# Reshaping a nanobody against an archaeal peptidase A2 protein

The target was a peptidase A2 domain-containing protein from Archaea, possibly just one domain of it. Its site combined strands, a helical patch and nearby loops.

Target sequence: MIKIPYVSWRGRYCPLVEVQIINQDKIVRTLAYLDTGATYSVFHADFAEELGLDIYSGERKDITVGDGGMIPLYLFELKLIIEQIHIDALIGFSDRLGTGINIIGREGVLDDYMVCFDGKNREVIWHV

Starting nanobody: EVQLVESGGGLVQAGGSLRLSCVASGITIRLRPMAWYRQPPGNERDWVATIAMDVTDYADSVKGRFTVSRDNAKNTLYLQMNSLEPEDTATYYCWDPLNNIWGQGTLVTVSS

Folding the sequences together gives this model.
Amino acid sequence: MIKIPYVSWRGRYCPLVEVQIINQDKIVRTLAYLDTGATYSVFHADFAEELGLDIYSGERKDITVGDGGMIPLYLFELKLIIEQIHIDALIGFSDRLGTGINIIGREGVLDDYMVCFDGKNREVIWHV
Amino acid sequence: EVQLVESGGGLVQAGGSLRLSCVASGITIRLRPMAWYRQPPGNERDWVATIAMDVTDYADSVKGRFTVSRDNAKNTLYLQMNSLEPEDTATYYCWDPLNNIWGQGTLVTVSS
Repeated sequence: MIKIPYVSWRGRYCPLVEVQIINQDKIVRTLAYLDTGATYSVFHADFAEELGLDIYSGERKDITVGDGGMIPLYLFELKLIIEQIHIDALIGFSDRLGTGINIIGREGVLDDYMVCFDGKNREVIWHV
Repeated sequence: EVQLVESGGGLVQAGGSLRLSCVASGITIRLRPMAWYRQPPGNERDWVATIAMDVTDYADSVKGRFTVSRDNAKNTLYLQMNSLEPEDTATYYCWDPLNNIWGQGTLVTVSS
């Protein structure tokens, strides 16, 4: 199992983790919020550009966001690395992120693992 | 080597303005979540502002007076501070949470 400390963000400790997304020889490194309430992982569309992806070649899904609106999400199967964990993941891209923070959701990532959120000790426990 | 270097601090009268700069090296500031914190004399470090993509957020004590922004071409994060109050006196730090790297800080003193 792997323990990942929470990160202080906006004055609060949050399950914000470092991630790497890989497309062939291109790698992006950023932070993403682990969100069990999200069906899909959502990264800003600018990361798709950095990965050399044609966003419109992805599978389109329209998803509901927190204000009740709908946005298009373009899905890709990409390698995702969280700490030492290598995941063949389903990653969505959108130019609409309400908080500006990328999200790791359930499909193709969280639901494939037992992931524990220990709010008392401010850490994520990821079982592999 | 990742470095963050703040500048633009100084002595200013209440009601005045300053713009702080944080020049980054060893990282590209574009797409990176970044933050400003401040440490008042004799106190702990307090959150001031964050920027993630094009979304900004602020501590209640500075909302409407401070603005965080960045210039990707200059790899620089800014904090525009308007309507300064003596309570804003602090050392101001920029922070890269992804690498957990802090700048050295720049002192802002607001006199009445």

Structures and outcomes were computed rather than measured, each effect reflecting how a structure prediction model rated the interface. Numbering ran sequentially along each chain, not by an antibody scheme. Each step mutated the working design, the best nanobody so far, and was compared with it.

## CDR2 and the target's loops

Step 1 paired Ile51Asp with Asp57Gly in CDR2. Ile51 had only grazed target Trp9, while Asp57 had lain against target Arg10 in a salt bridge. The pair was predicted to weaken binding greatly, and no reliable pose emerged. Losing the bridge or charging a probably inward-facing position could each have been responsible.

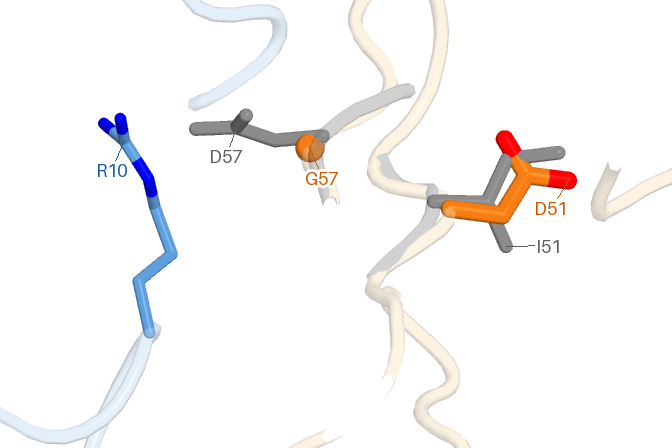
Asp57Gly and Ile51Asp overlaid on the earlier pose, with old side chains gray, new ones orange and target Arg10 blue. Each close-up shows one of several predicted models, with close polar atoms joined by dashes; the text goes by what most predictions agree on, which may be fewer bonds.

Step 2 made Met53Leu and Asn99Ser. Met53 had touched target His44 and Gly100, and Asn99 in CDR3 had hydrogen-bonded to target Arg29. The variant came out about level in the prediction and was not kept. Leucine preserved both contacts, serine scarcely reached Arg29, and binder Trp95 picked up target Val7. The hydrogen bond seemed to have been worth little.

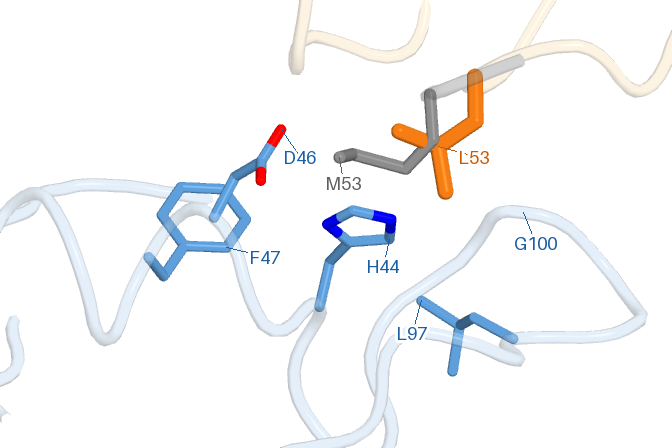
Met53Leu among target His44, Asp46, Phe47 and Gly100.

## CDR1 and the acidic helix

Step 3 combined Arg30Leu, Leu31Asn and Ala52Leu. Arg30 had formed salt bridges with target Asp46 and Glu50, Leu31 had rested on those two and Phe47, and Ala52 had touched target Trp9, Gly100 and Ile101. The set was predicted to be harmful. The pose shifted: Leu30 merely touched Asp46, Asn31 hydrogen-bonded to it, Leu52 traded Gly100 for target Leu31, and binder Pro33 left Trp9 and Ile101. New polar contacts apparently did not repay the rearrangement.

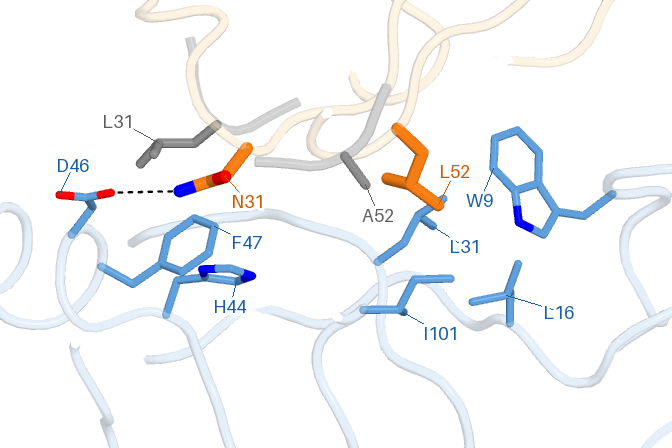
Leu31Asn and Ala52Leu with target Trp9, Asp46, Phe47 and Ile101.

Step 4, Thr28Arg, changed a CDR1 residue with no consistent target contact. It was predicted to be harmless but brought no gain, and was dropped. The arginine found no steady partner either, which probably explained the indifference.

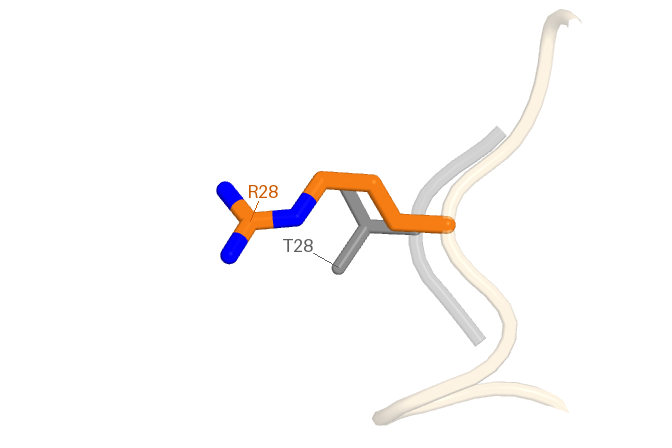
Thr28Arg, with no target residue near enough to draw.

Step 5 introduced Met34Phe, Met53Asn and Leu98Glu. Met34 had brushed target Trp9, Met53 had touched target His44 and Gly100, and Leu98 had covered target Glu18, Arg29, Thr30 and Leu31. The variant came out far behind in the prediction. Phe34 remained peripheral, Asn53 added a hydrogen bond to the Gly100 backbone, and Glu98 formed a salt bridge with Arg29 but left Leu31. Polar groups pay to shed water, so they may have been poor substitutes for nonpolar packing.

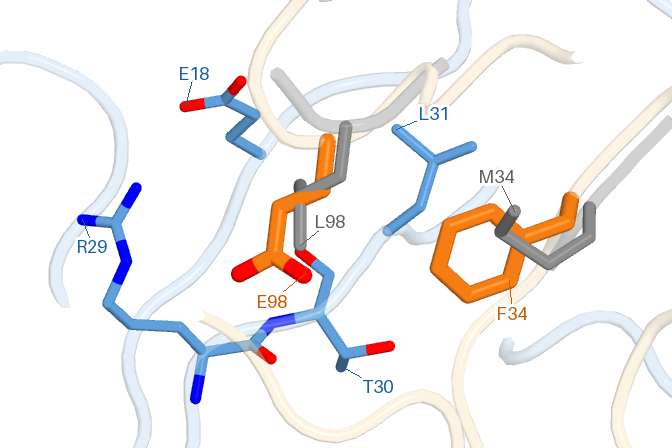
Leu98Glu and Met34Phe with target Glu18, Arg29, Thr30 and Leu31.

## The surface around target Trp9

Step 6 made Thr50Val and Trp95Phe. Thr50 in CDR2 had touched target Trp9 and Arg10, and Trp95 in CDR3 target Ser8. The pair was predicted to strengthen binding and entered the working design. Val50 kept Trp9, Phe95 kept Ser8, and binder Tyr37 gained a hydrogen bond to the backbone of target Gly11, though binder Arg30 lost its bridge to target Asp46. Replacing a hydroxyl with a methyl plausibly suited the tryptophan ring, but neither mutation was tested alone.

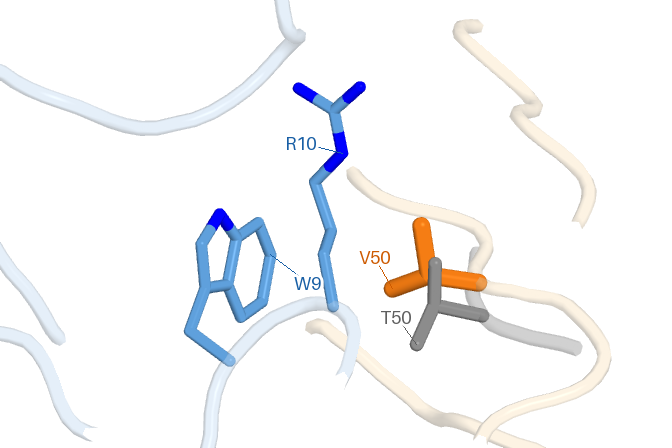
Thr50Val beside target Trp9 and Arg10.

Step 7 tried Leu31Tyr, Pro33Leu and Leu98Lys. Binder Leu31 had rested on the target helix, Pro33 on target Trp9 and Leu31, and Leu98 on the strands around target Arg29. The trio was predicted to be very harmful and could not be placed with confidence. Tyrosine may have crowded the helix, or lysine may have repelled Arg29.

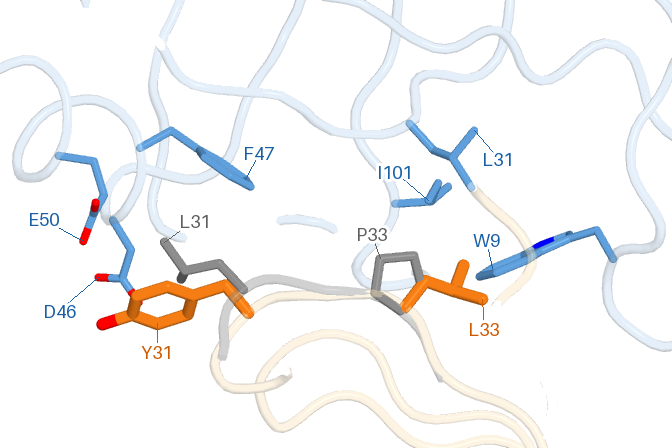
Leu31Tyr and Pro33Leu overlaid on the earlier pose, with target Trp9, Leu31, Asp46 and Phe47.

Step 8 brought Leu31Phe, Pro33Asp and Val50Leu. The leucine had touched target Asp46, Phe47 and Glu50, while the proline and valine had shared target Trp9. Predicted binding weakened sharply, leaving the pose uncertain. A charge beside Trp9 or extra bulk at either other position might have spoiled the fit.

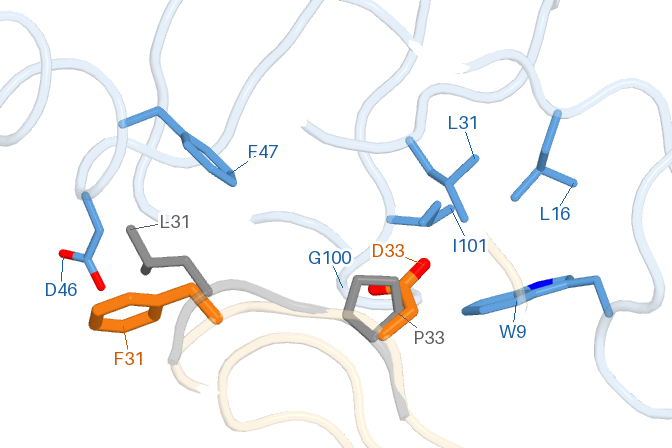
Leu31Phe and Pro33Asp overlaid on the earlier pose, with target Trp9, Leu16, Phe47 and Ile101.

Step 9 made Leu31Tyr, Val50Tyr and Phe95Asn, replacing residues that had met the target's helix, Trp9 and Ser8, respectively. It fell far behind in the prediction. With no dependable pose, contacts could not show whether the added rings or the removed one mattered.

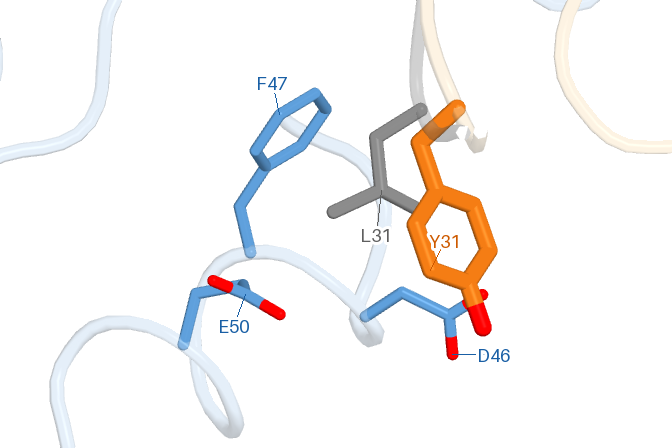
Leu31Tyr overlaid on the earlier pose, with target Asp46, Phe47 and Glu50.

## Target Arg29 and the His44 patch

Step 10 was Asn99Asp, at the residue that had hydrogen-bonded to target Arg29. It was predicted to be helpful and was carried forward. Asp99 formed a salt bridge with Arg29, and binder Leu31 gained a backbone hydrogen bond to target Thr30 while leaving target Asp46. Because aspartate has nearly the shape of asparagine, the complementary charge was the likely benefit.

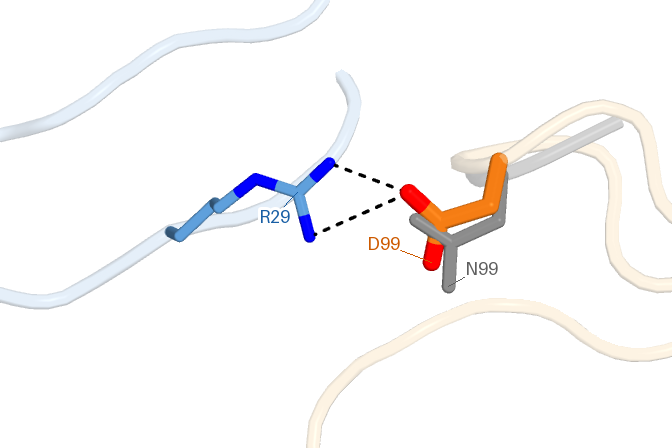
Asn99Asp beside target Arg29.

Step 11 joined Arg30Phe, Met53Leu and Asp57Glu. Arg30 had paired with target Glu50 and Asp57 with target Arg10, while Met53 had spanned target His44, Asp46, Phe47 and Gly100. The set was predicted to weaken binding. Glu57 kept its salt bridge, Leu53 reached only His44 and Gly100, and Phe30 had no stable partner. Since Leu53 had been tolerated earlier, losing the arginine was a reasonable suspect.

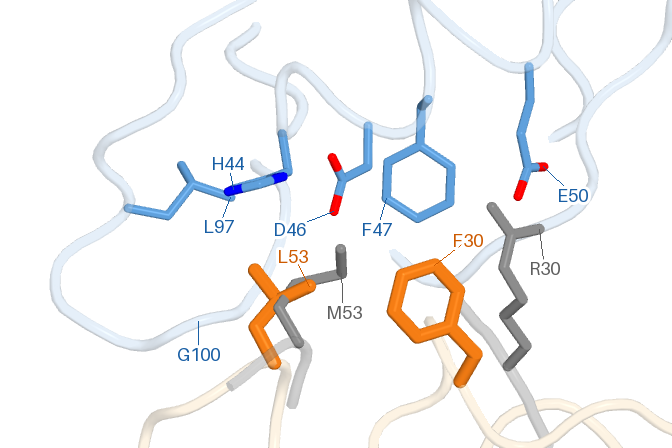
Met53Leu and Arg30Phe with target His44, Asp46, Glu50 and Gly100.

Step 12, Met53Gly, removed the side chain that had spanned the target's His44 patch. It came out behind in the prediction. Glycine made only a glancing contact with target Gly100, suggesting that filling this space mattered.

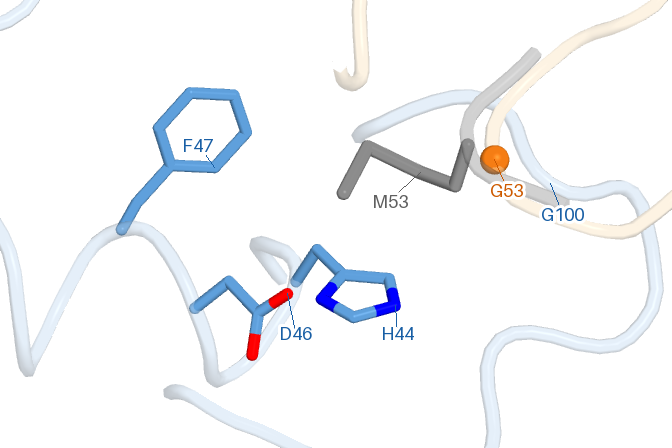
Met53Gly with target His44, Asp46, Phe47 and Gly100.

Step 13 combined Leu31Tyr, Asp57Gln and Asp99Trp. The leucine had contacted target Thr30, Phe47 and Glu50, and the aspartates had paired with target Arg10 and Arg29. The combination was predicted to be very harmful and gave no trustworthy pose. Both acidic partners were gone, and every variant with a ring at binder position 31 had fared similarly, so either explanation fitted.

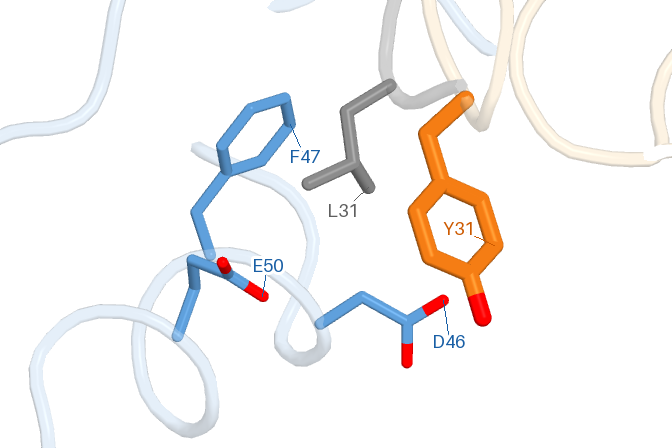
Leu31Tyr superimposed on the earlier pose near target Asp46, Phe47 and Glu50.

Step 14 changed only the aspartate paired with target Arg29, through Asp99Gln. This was predicted to weaken binding. The neutral, longer glutamine held no lasting contact, supporting the inference that charge helped here.

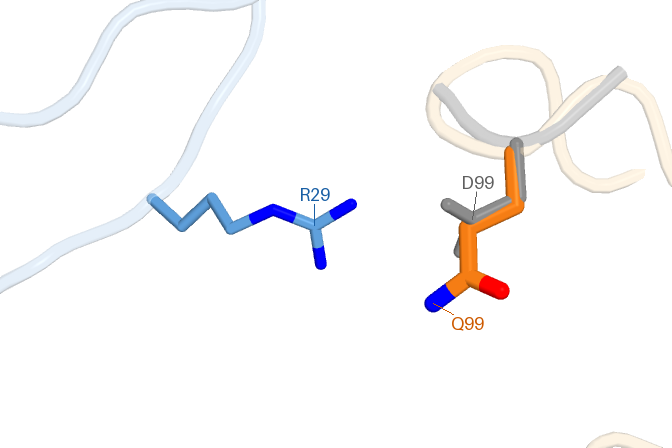
Asp99Gln beside target Arg29.

## CDR3 and the target's strands

Step 15, Leu98Tyr, replaced the leucine lying across target Glu18, Arg29, Thr30 and Leu31. It came out far behind in the prediction. Tyrosine touched the same residues, but the salt bridge from binder Asp99 to Arg29 disappeared. The larger ring may have displaced that arginine, harming a neighbor's contact while keeping its own.

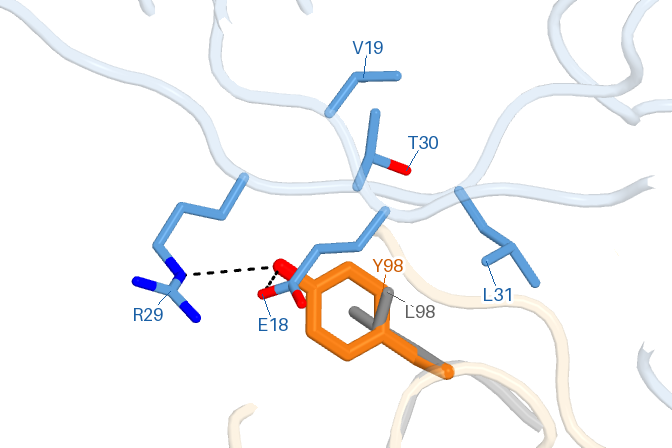
Leu98Tyr with target Glu18, Arg29, Thr30 and Leu31.

Step 16 paired Thr28Arg with Phe95Trp. Thr28 had lacked a regular partner, and Phe95 had touched target Ser8. The pair was predicted to be harmless, with no advantage, and was not adopted. Trp95 still met Ser8, and Arg28 formed a salt bridge with target Glu50, perhaps too exposed to water to add much.

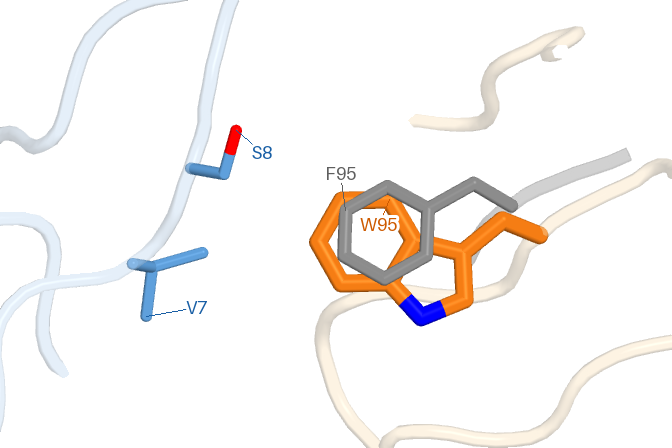
Phe95Trp beside target Val7 and Ser8.

Step 17 made Met53Gly and Pro97Ala. Met53 had filled the target's His44 patch, and Pro97 had leaned on target Leu31. Together they were predicted to be harmful. Ala97 touched target Trp9 instead, and Gly53 again vacated the patch, which by step 12 could have been enough to explain the result.

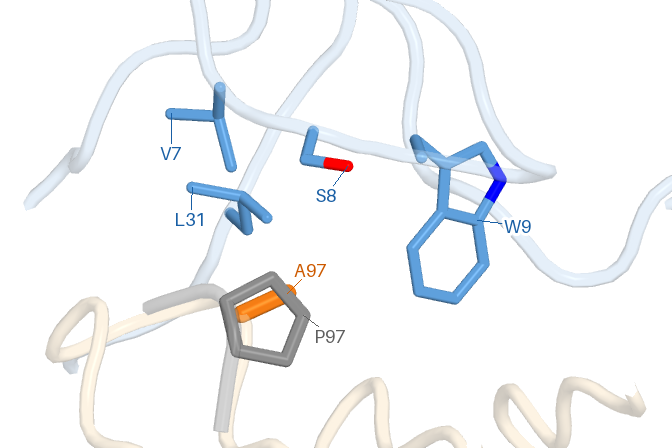
Pro97Ala with target Val7, Ser8, Trp9 and Leu31.

Step 18 introduced Leu31Lys, Asp57Ile and Phe95Leu. Binder Leu31 had contacted target Thr30, Phe47 and Glu50, Asp57 had paired with target Arg10, and Phe95 had touched target Ser8. Binding was predicted to weaken greatly, and no credible pose resulted. Lysine may have suited Phe47 poorly despite the acids nearby, and isoleucine could not form a salt bridge.

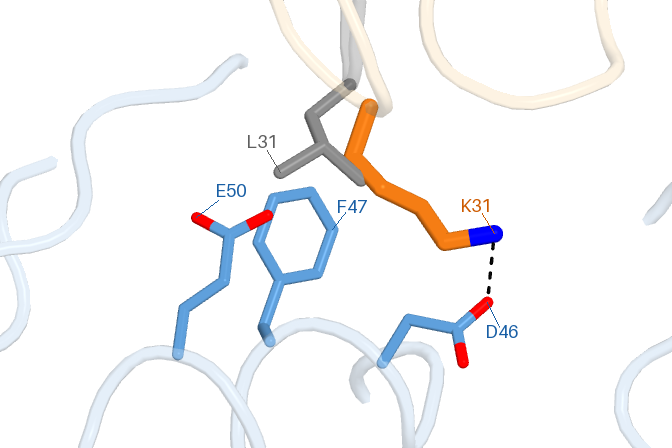
Leu31Lys overlaid on the earlier pose, with target Asp46, Phe47 and Glu50.

Step 19 combined Pro33Leu, Phe95Trp and Pro97Ala. Both prolines had touched target Leu31, Pro33 had also met target Trp9, and Phe95 had rested on target Ser8. The variant came out ahead in the prediction and became the working design. Leu33 added target Leu16 to the proline's contacts, Trp95 settled against target Val7 and Trp9, and Ala97 only skimmed target Leu31. Fuller nonpolar packing was a likely reason, though no single mutation could be credited. Pro33Leu had also appeared in step 7, showing that a poor combination need not condemn each member.

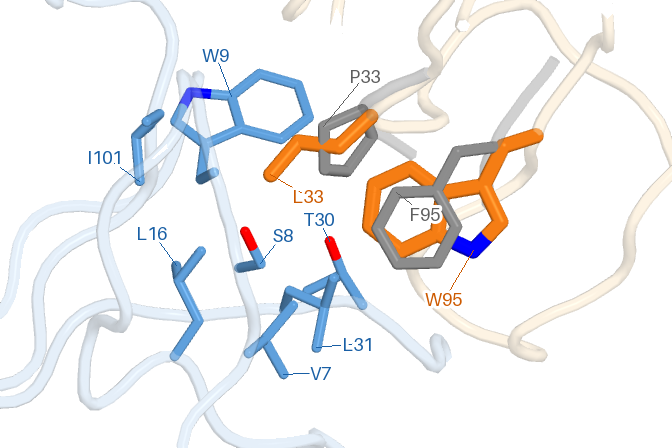
Pro33Leu and Phe95Trp with target Val7, Trp9, Leu16 and Leu31.

## The whole interface

The best design carried Pro33Leu, Thr50Val, Pro97Ala and Asn99Asp, with position 95 back to tryptophan. It came out far ahead of the start in the prediction, with a confidently modelled interface.

Final nanobody: EVQLVESGGGLVQAGGSLRLSCVASGITIRLRLMAWYRQPPGNERDWVAVIAMDVTDYADSVKGRFTVSRDNAKNTLYLQMNSLEPEDTATYYCWDALDNIWGQGTLVTVSS

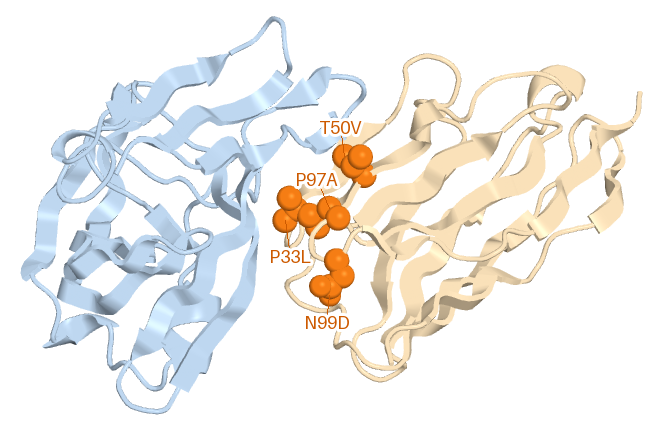
The final complex, with the target pale blue, the binder pale orange and side chains that differ from the start as orange spheres.

The predictions favored a nonpolar center around target Trp9, supplied by binder Leu33, Val50 and Trp95. Beside it, they favored leucine at binder positions 31 and 98, and methionine or possibly leucine at 53. Complementary charges completed the interface, most clearly binder Asp99 against target Arg29 and, on evidence from combined mutations only, Asp57 against target Arg10 and Arg30 against the acidic helix.

Single mutations argued for avoiding glycine at binder position 53, tyrosine at 98 and glutamine at 99. Less directly, the predictions also disfavored aromatic or polar side chains at 31, charges at 98, and removing the acid at 57.